# Recognizing a mixed polar and apolar face of acyl carrier protein

A surface that mixes charged groups with small apolar side chains poses a chemical problem: a binder must cover the apolar atoms while compensating the polar ones for the water they lose. The target here, an acyl carrier protein from Pseudomonadota, presented such a surface across its helices and loops. The binder was an antibody Fv.

Target sequence: MMTVSNEAIAQAIAARFNIEESRIVPDASLEDLGFDSLSQVDLAQLLRKKLGVQISDAQLSEVATVGDVLALANGKA

Starting Fv: VH: QVQLQESGPGLVKPSQTLSLTCSFSGFSLSTSPLNFGWIRQPSGKGLEWLAHIYSDDGKRYNPSLKSRLTISKDTSKNQVSLKITSVTAADTAVYFCARLNSVDMYFDDWGQGTLVTVSS VL: DIQMTQSTSSLSASVGDRVTITCRASQDISDFLSWYQQKPGKAVKLLIYYADNLQSGVPSRFSGSGSGTDYTLTISSLQQEDFATYFCLQGYSRPLTFGQGTKLEIK

Co-folded model of the target and the binder:
Amino acid sequence: MMTVSNEAIAQAIAARFNIEESRIVPDASLEDLGFDSLSQVDLAQLLRKKLGVQISDAQLSEVATVGDVLALANGKA
Amino acid sequence: QVQLQESGPGLVKPSQTLSLTCSFSGFSLSTSPLNFGWIRQPSGKGLEWLAHIYSDDGKRYNPSLKSRLTISKDTSKNQVSLKITSVTAADTAVYFCARLNSVDMYFDDWGQGTLVTVSS
Amino acid sequence: DIQMTQSTSSLSASVGDRVTITCRASQDISDFLSWYQQKPGKAVKLLIYYADNLQSGVPSRFSGSGSGTDYTLTISSLQQEDFATYFCLQGYSRPLTFGQGTKLEIK
């Protein structure tokens, strides 16, 4: 019923990983935000389980920025 | 409702520093952490992003002007400011402040703009 | 830097026409694209954000579409108050960059 907004995704990421919400911007590098291969799996699980976003671990592993994550979450990739 | 008003000097001589202030009403920066940017438009030309400042005081600058720009905010005065050093005629423009949505990176509320002319 | 190109600098149309204005990015911007209306003597007004989201208070005759590098603003039935200059902005990557603008003139 309710589509998940980019703001809701950003807020969930900020809360789960203890990142300032204003750092969750399209050109932010996942690596600079502190994500590694293990925490990217946690990110994929957050998106799937908490937010209902259809995204695979493989799809997420191929992206480098928050904007790319959001594009995958919106079915744009 | 957020309302933004730019204030600037109108006329600035070459080599001087241009100082701009954006004042807000309808909220307080101390209780409503928002993001803001500065955009300019030379007469008859397109819009150019200059800088923006995040609620956590993170600052981003257009690299074409980076060494000349300083953006800051003063939460007690409900203001965001921009300084541009060493101005030339190329800095003549209408200057806008606007509220930034940082997640989707767009500007939703804009001030009316203030014209700054650089002339000797 | 991502260059935004609005290939049409000026457009003429009549009240009631369907008008499209296009914006092309030099690389994929993943729908981080917004549309703005500028009228003389008035504050710039946001119309569309994230490619196709209509801003609150904007008439429903405005819509956005596109993906990747190609984006379109549509006015489904042009009104007299719609004559203005229209800009796109990409927000995918800094520096944030605007299209050059399209001036819409009503016949």
């Amino acid at each position: 019923m309710m589509t998940v907004s980019n703001e809701a995704i950003a807020q969930a990421i900020a809360a789960r990983f203890n990142i300032e919400e204003s750092r969750i911007v399209p050109d932010a590098s996942l690596e600079d935000l502190g994500f590694d291969s293990l925490s990217q799996v946690d990110l994929a699980q957050l998106l799937r389980k908490k937010l209902g976003v259809q995204i695979s671990d493989a799809q997420l592993s191929e992206v480098a920025t928050v904007g790319d994550v959001l594009a995958l979450a919106n079915g744009k990739a | 409702q957020v309302q933004l008003q730019e204030s600037g000097p109108g006329l600035v001589k070459p080599s001087q520093t241009l100082s701009l202030t954006c004042s807000f009403s309808g909220f307080s920066l101390s209780t409503s952490p928002l993001n803001f940017g500065w955009i300019r438009q030379p007469s008859g030309k397109g819009l150019e992003w200059l800088a923006h400042i995040y609620s956590d005081d993170g600052k981003r600058y257009n690299p074409s002007l980076k060494s000349r720009l300083t953006i800051s905010k003063d939460t007690s005065k409900n203001q965001v400011s921009l300084k541009i050093t060493s101005v030339t005629a190329a800095d003549t423009a209408v200057y806008f402040c606007a509220r930034l949505n940082s997640v989707d990176m767009y500007f939703d509320d804009w001030g009316q703009g203030t014209l700054v002319t650089v002339s000797s | 830097d991502i260059q935004m190109t609005q290939s049409t600098s000026s457009l003429s149309a009549s009240v009631g026409d369907r008008v499209t204005i296009t914006c092309r990015a030099s690389q994929d911007i993943s729908d981080f694209l917004s549309w703005y209306q500028q009228k003389p003597g008035k504050a710039v007004k946001l119309l569309i954000y994230y490619a196709d989201n209509l801003q609150s208070g904007v008439p429903s005759r405005f819509s956005g579409s596109g993906s990747g590098t190609d984006y379109t603003l549509t006015i489904s039935s042009l009104q007299q108050e719609d004559f203005a200059t229209y800009f796109c902005l990409q927000g995918y990557s800094r520096p944030l960059t605007f299209g050059q603008g399209t001036k819409l003139e009503i016949k």

All structures and outcomes were computed rather than measured, with each effect judged by comparing modelled interfaces. HC and LC mark the antibody's heavy and light chains, residues without either label belong to the target, and numbering is sequential along each chain. Each design was made from the parent sequence, meaning the best one up to that point.

## The helical surface around Asn6

LC Tyr50Val, in CDR-L2, was predicted to diminish binding sharply. The tyrosine had rested against Asn6 and Asn74 and formed a hydrogen bond with the latter, whereas the valine design could not be placed reliably on the target. A short, branched side chain probably lacked the reach to span the two amides.

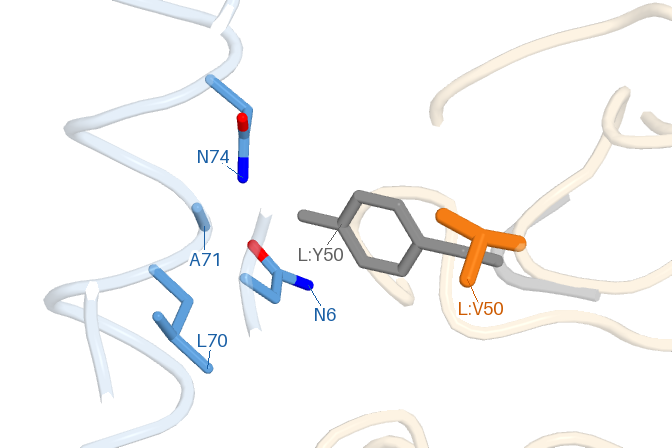
LC Tyr50Val is shown with Asn6, Leu70, Ala71 and Asn74, with the old side chain gray, the new one orange and target residues blue. Dashes in these pictures mark polar contacts in a single prediction; the text follows the consensus of the predictions, so the two can differ.

HC Val103Glu, in CDR-H3, also underperformed in silico by a wide margin. Valine had nestled against Asn6, Glu7 and Ala10, and with glutamate no dependable complex emerged. Added length and a negative charge beside Glu7 were both plausible liabilities.

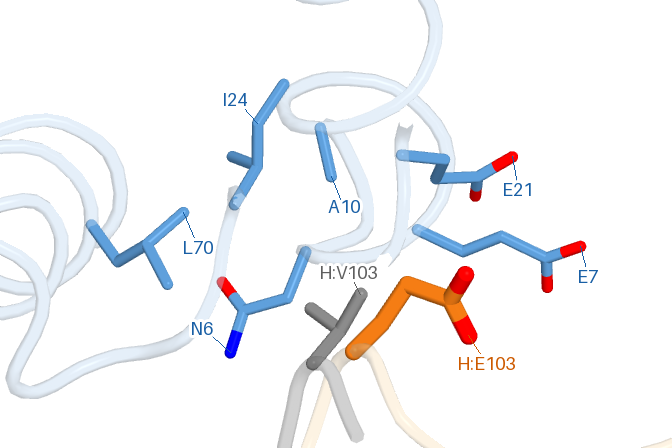
HC Val103Glu is shown among target residues including Asn6, Glu7 and Ala10.

## The edge at Ser22

The CDR-H2 edit HC Ser55Asn left predicted binding essentially unchanged. Both side chains merely grazed Ser22, although the neighbouring HC Asp56 gained a contact with Glu20. Exchanging small polar groups at this margin seemed to matter little, and the edit was not kept.

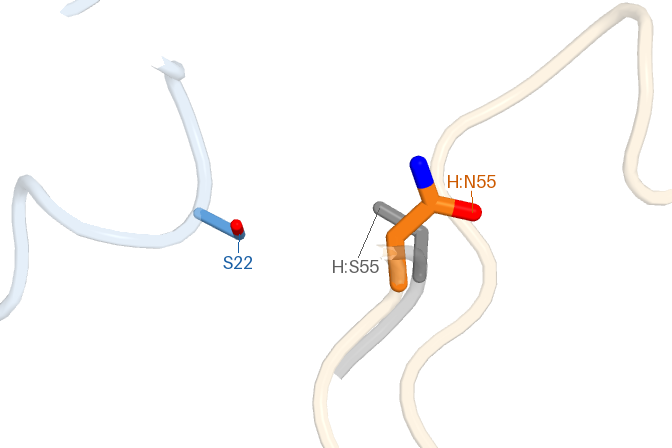
HC Ser55Asn is shown beside Ser22.

## The patch around Gly67

A large loss of binding was predicted for LC Tyr92Asp, in CDR-L3. The tyrosine had lain against Gly67 and made a hydrogen bond to Asp68, but the aspartate design had no trustworthy binding geometry. Replacing a hydrogen-bond donor with a carboxylate probably turned attraction to Asp68 into repulsion, besides removing the ring.

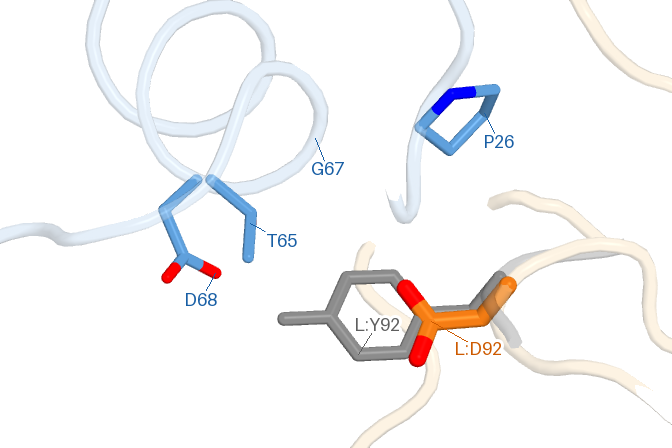
LC Tyr92Asp, laid onto the earlier design's pose, is shown with Pro26, Thr65, Gly67 and Asp68.

LC Phe32Leu, in CDR-L1, underperformed the parent sequence in silico. Phenylalanine had covered Pro26, Gly67 and Leu70, while the placement of the leucine design remained uncertain. Glycine leaves its backbone accessible to a flat ring, so shape and reach may have mattered here as much as hydrophobicity.

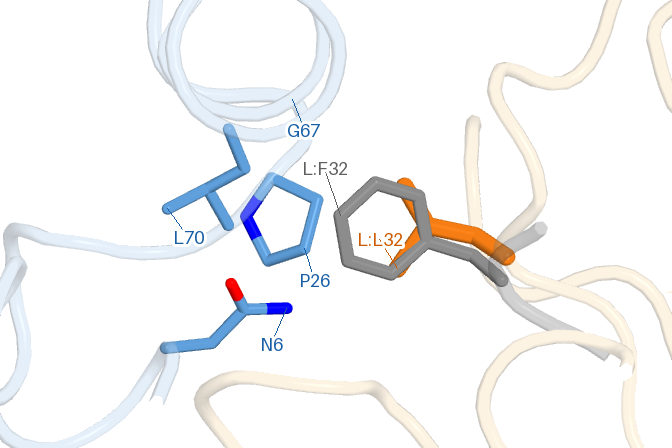
LC Phe32Leu is shown with Asn6, Pro26, Gly67 and Leu70.

## The stretch from Glu20 to Val25

HC Tyr54Leu, in CDR-H2, was predicted to boost binding and entered the parent sequence. Tyrosine had touched both Ser22 and Val25, and leucine kept only the Ser22 contact. However, HC Asp56 no longer lay close to the like-charged Glu20. Relief of that repulsion may have outweighed the lost packing, a reason to examine the neighbours of any edited residue.

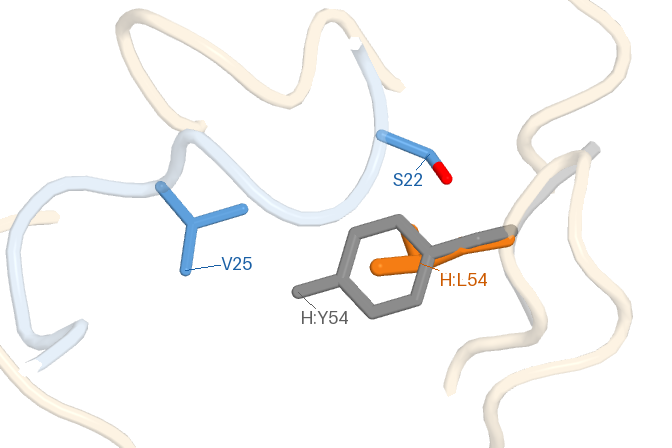
HC Tyr54Leu is shown with Ser22 and Val25.

## Pro26 and the adjoining helices

Together, LC Gly91Asp and LC Tyr92Arg greatly underperformed in silico. In the parent sequence, the glycine had just brushed Pro26 and the tyrosine had hydrogen-bonded to Asp68. The edited Fv found no well-defined position on the target. Arginine could in principle have paired with Asp68, but the design also lost a ring and put a charge where there had been no side chain. The effects of the two edits could not be separated.

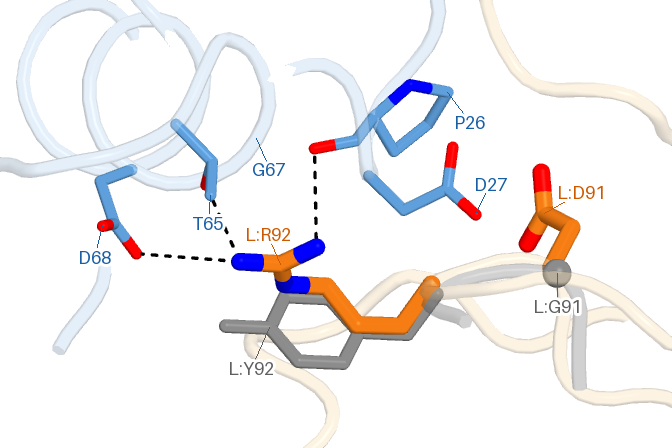
LC Gly91Asp and LC Tyr92Arg are shown with Pro26, Asp27, Thr65, Gly67 and Asp68.

With HC Val103Phe, predicted binding diminished steeply. Valine had fitted against Asn6 and Ala10 in this parent sequence, and phenylalanine gave no credible bound arrangement. Since an apolar ring had fared badly just as glutamate had, limited room offered a shared explanation.

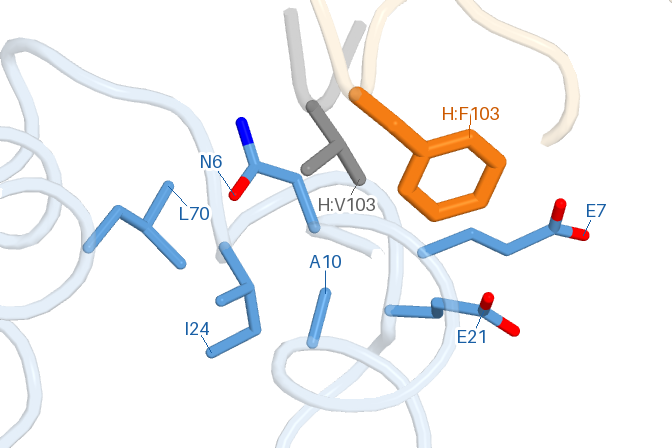
HC Val103Phe is shown with Asn6, Glu7, Ala10 and nearby target residues.

The CDR-H3 edit HC Met105Ile underperformed heavily in silico. Methionine had lain across Val25 and Pro26, whereas the isoleucine complex was too uncertain to interpret. Both side chains are apolar, but the flexible, unbranched methionine probably followed this loop in a way that a shorter, β-branched residue could not.

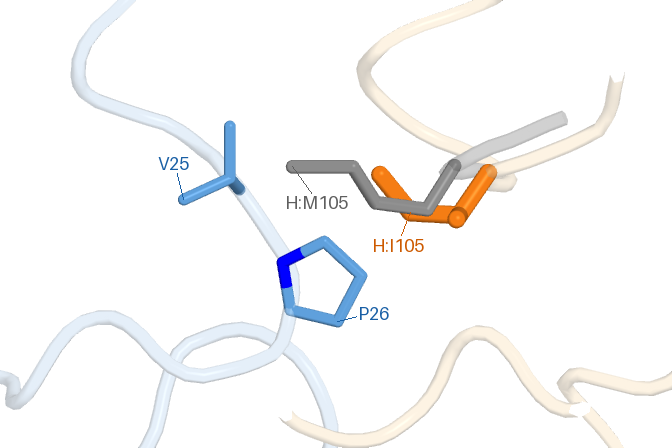
HC Met105Ile is shown beside Val25 and Pro26.

LC Phe32Val was predicted to diminish binding. Valine still reached Pro26 but gave up the ring's contacts with Gly67 and Leu70, and LC Tyr50 lost its hydrogen bond to Asn74. Along with the leucine result, this suggested that smaller aliphatic groups could not cover the whole patch.

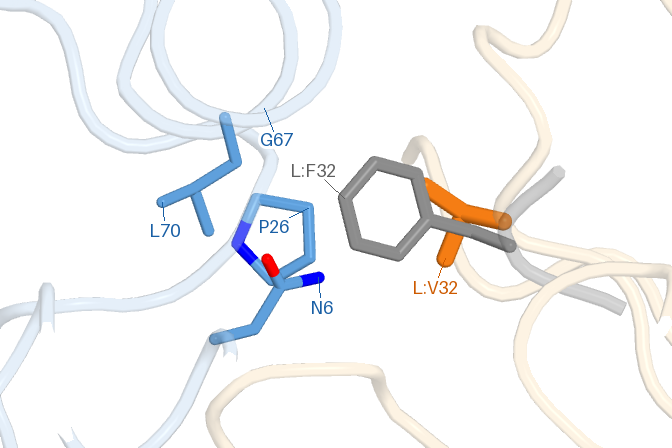
LC Phe32Val is shown with Asn6, Pro26, Gly67 and Leu70.

## The tail at Lys76

LC Asp31Gly, in CDR-L1, outperformed the parent sequence in silico and was carried forward. Aspartate had leaned against Lys76 and formed a salt bridge with it, while glycine made only glancing contact. The lysine instead paired with LC Asp52 and lay against LC Tyr50, so removing one partner apparently allowed a better arrangement with CDR-L2. The hydrogen bond from LC Tyr50 to Asn74 disappeared here too, which suggested that it was dispensable.

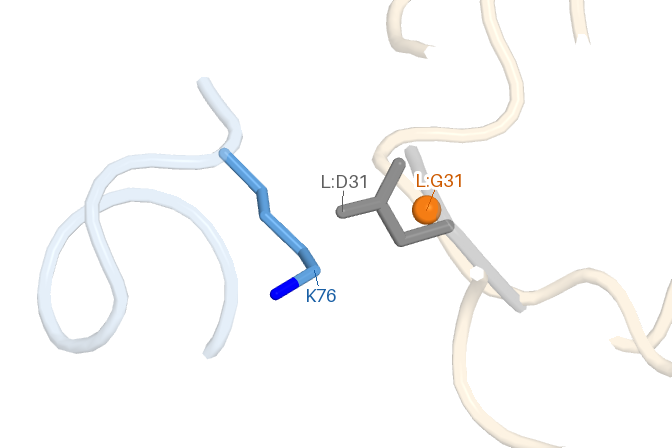
LC Asp31Gly is shown beside Lys76.

## The heavy-chain side of the interface

Binding was predicted to diminish with HC Val103Thr. Threonine retained the contact with Asn6 but lost those that valine had made with Glu7 and Ala10, and HC Asp56 ceased to pack against Ser22. Because threonine nearly matches valine in shape, the result pointed to a preference for methyl over hydroxyl, in addition to the apparent limit on size.

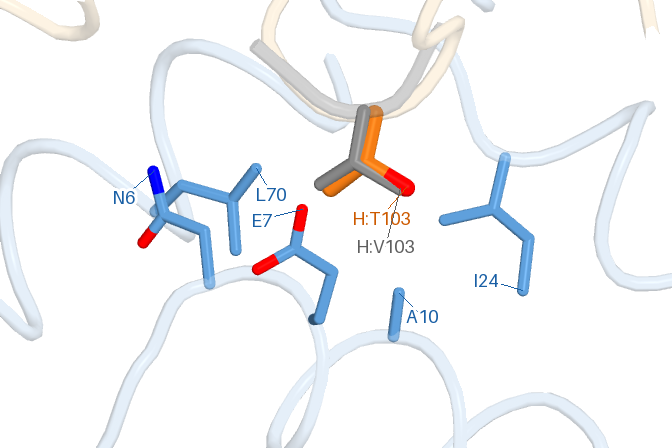
HC Val103Thr is shown with Asn6, Glu7, Ala10, Ile24 and Leu70.

HC Pro33Asp, in CDR-H1, underperformed in silico. Neither residue touched the target consistently, so the contacts did not explain the result. A change in loop conformation was one untested possibility.

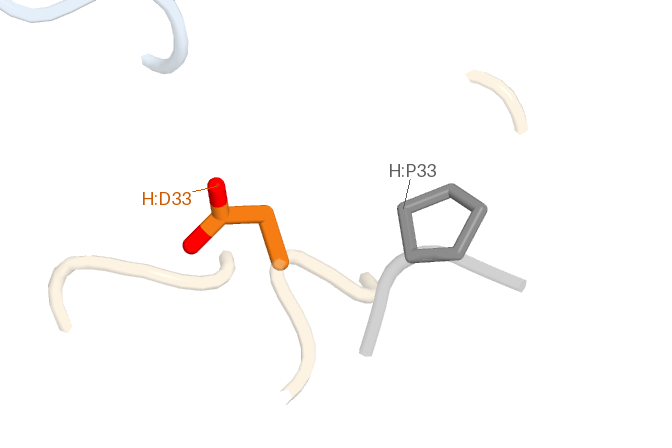
HC Pro33Asp is shown with no target residue close enough to be drawn.

## The stretch from Ser22 to Asp27

Combining the reversion HC Leu54Tyr with LC Arg94Thr, in CDR-L3, was predicted to diminish binding greatly. The restored tyrosine touched Val25 as well as Ser22, while HC Met105 lost its own contact with Val25. Arginine had held Asp27 through a salt bridge and a backbone hydrogen bond, but threonine scarcely reached it. LC Tyr92 gained a hydrogen bond to Thr65.

The earlier comparison at HC position 54 had favored leucine by a smaller margin than this loss. Releasing Asp27 therefore probably added to the cost, although LC Arg94Thr was never tested alone.

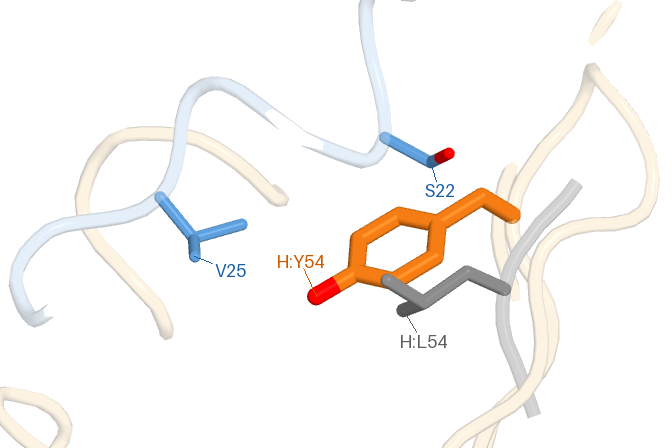
HC Leu54Tyr is shown with Ser22 and Val25.

## The rim from Asp68 to Ala77

The design carrying HC Tyr106Leu and LC Ser30Lys outperformed the parent sequence in silico, and both edits were kept. HC position 106, in CDR-H3, made no persistent target contact with either side chain. In CDR-L1, serine had only skimmed Ala71 and Lys76, whereas lysine formed a salt bridge with Asp68 and lay along Ala71 and Ala77. HC Asp56 lost its packing against Ser22 but kept its hydrogen bond.

Lysine's hydrocarbon stem and charged tip seemed well matched to alanines beside a carboxylate. An indirect effect of the HC edit remained possible, however, so the gain could be assigned only to the pair.

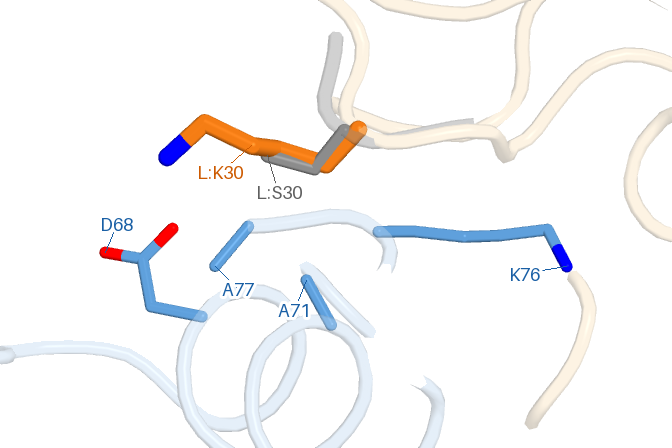
LC Ser30Lys is shown with Asp68, Ala71, Lys76 and Ala77.

## The interface as a whole

This last design was the best overall. It combined HC Tyr54Leu, HC Tyr106Leu, LC Ser30Lys and LC Asp31Gly, far outperformed the starting Fv in silico, and had a confidently modelled interface.

Final Fv: VH: QVQLQESGPGLVKPSQTLSLTCSFSGFSLSTSPLNFGWIRQPSGKGLEWLAHILSDDGKRYNPSLKSRLTISKDTSKNQVSLKITSVTAADTAVYFCARLNSVDMLFDDWGQGTLVTVSS VL: DIQMTQSTSSLSASVGDRVTITCRASQDIKGFLSWYQQKPGKAVKLLIYYADNLQSGVPSRFSGSGSGTDYTLTISSLQQEDFATYFCLQGYSRPLTFGQGTKLEIK

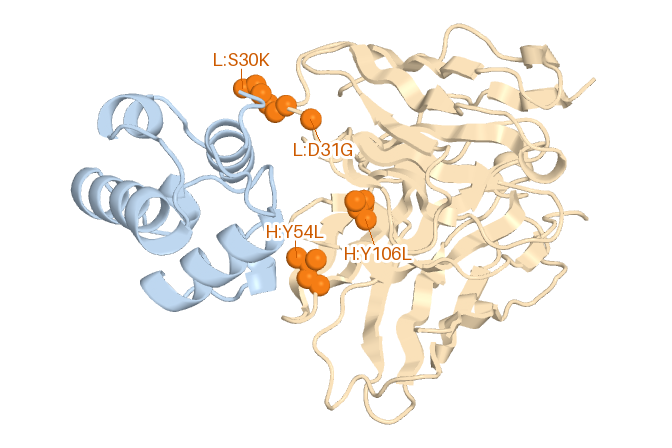
The whole final complex is shown with the target pale blue, the binder pale orange and side chains that differ from the start as orange spheres.

The predictions favored a core of closely fitted side chains: small, apolar HC Val103 against Asn6, Glu7 and Ala10, and flexible HC Met105 over Val25 and Pro26. Aromatic residues were preferred alongside them, with LC Phe32 covering Pro26, Gly67 and Leu70, LC Tyr50 spanning Asn6, Asn74 and Lys76, and LC Tyr92 hydrogen-bonding to Asp68. Beside Ser22, leucine was favored over tyrosine at HC position 54.

Around that core, the favored design paired opposite charges: LC Arg94 with Asp27, LC Lys30 with Asp68, and LC Asp52 with Lys76, the last appearing once LC position 31 was glycine. HC Asp56 and HC Asp104 added hydrogen bonds to Ser22 and Asn6, respectively. The predictions argued against placing carboxylates beside the target's acidic residues, trading the LC rings for smaller side chains, adding bulk or polarity at HC position 103, and introducing β-branching at HC position 105.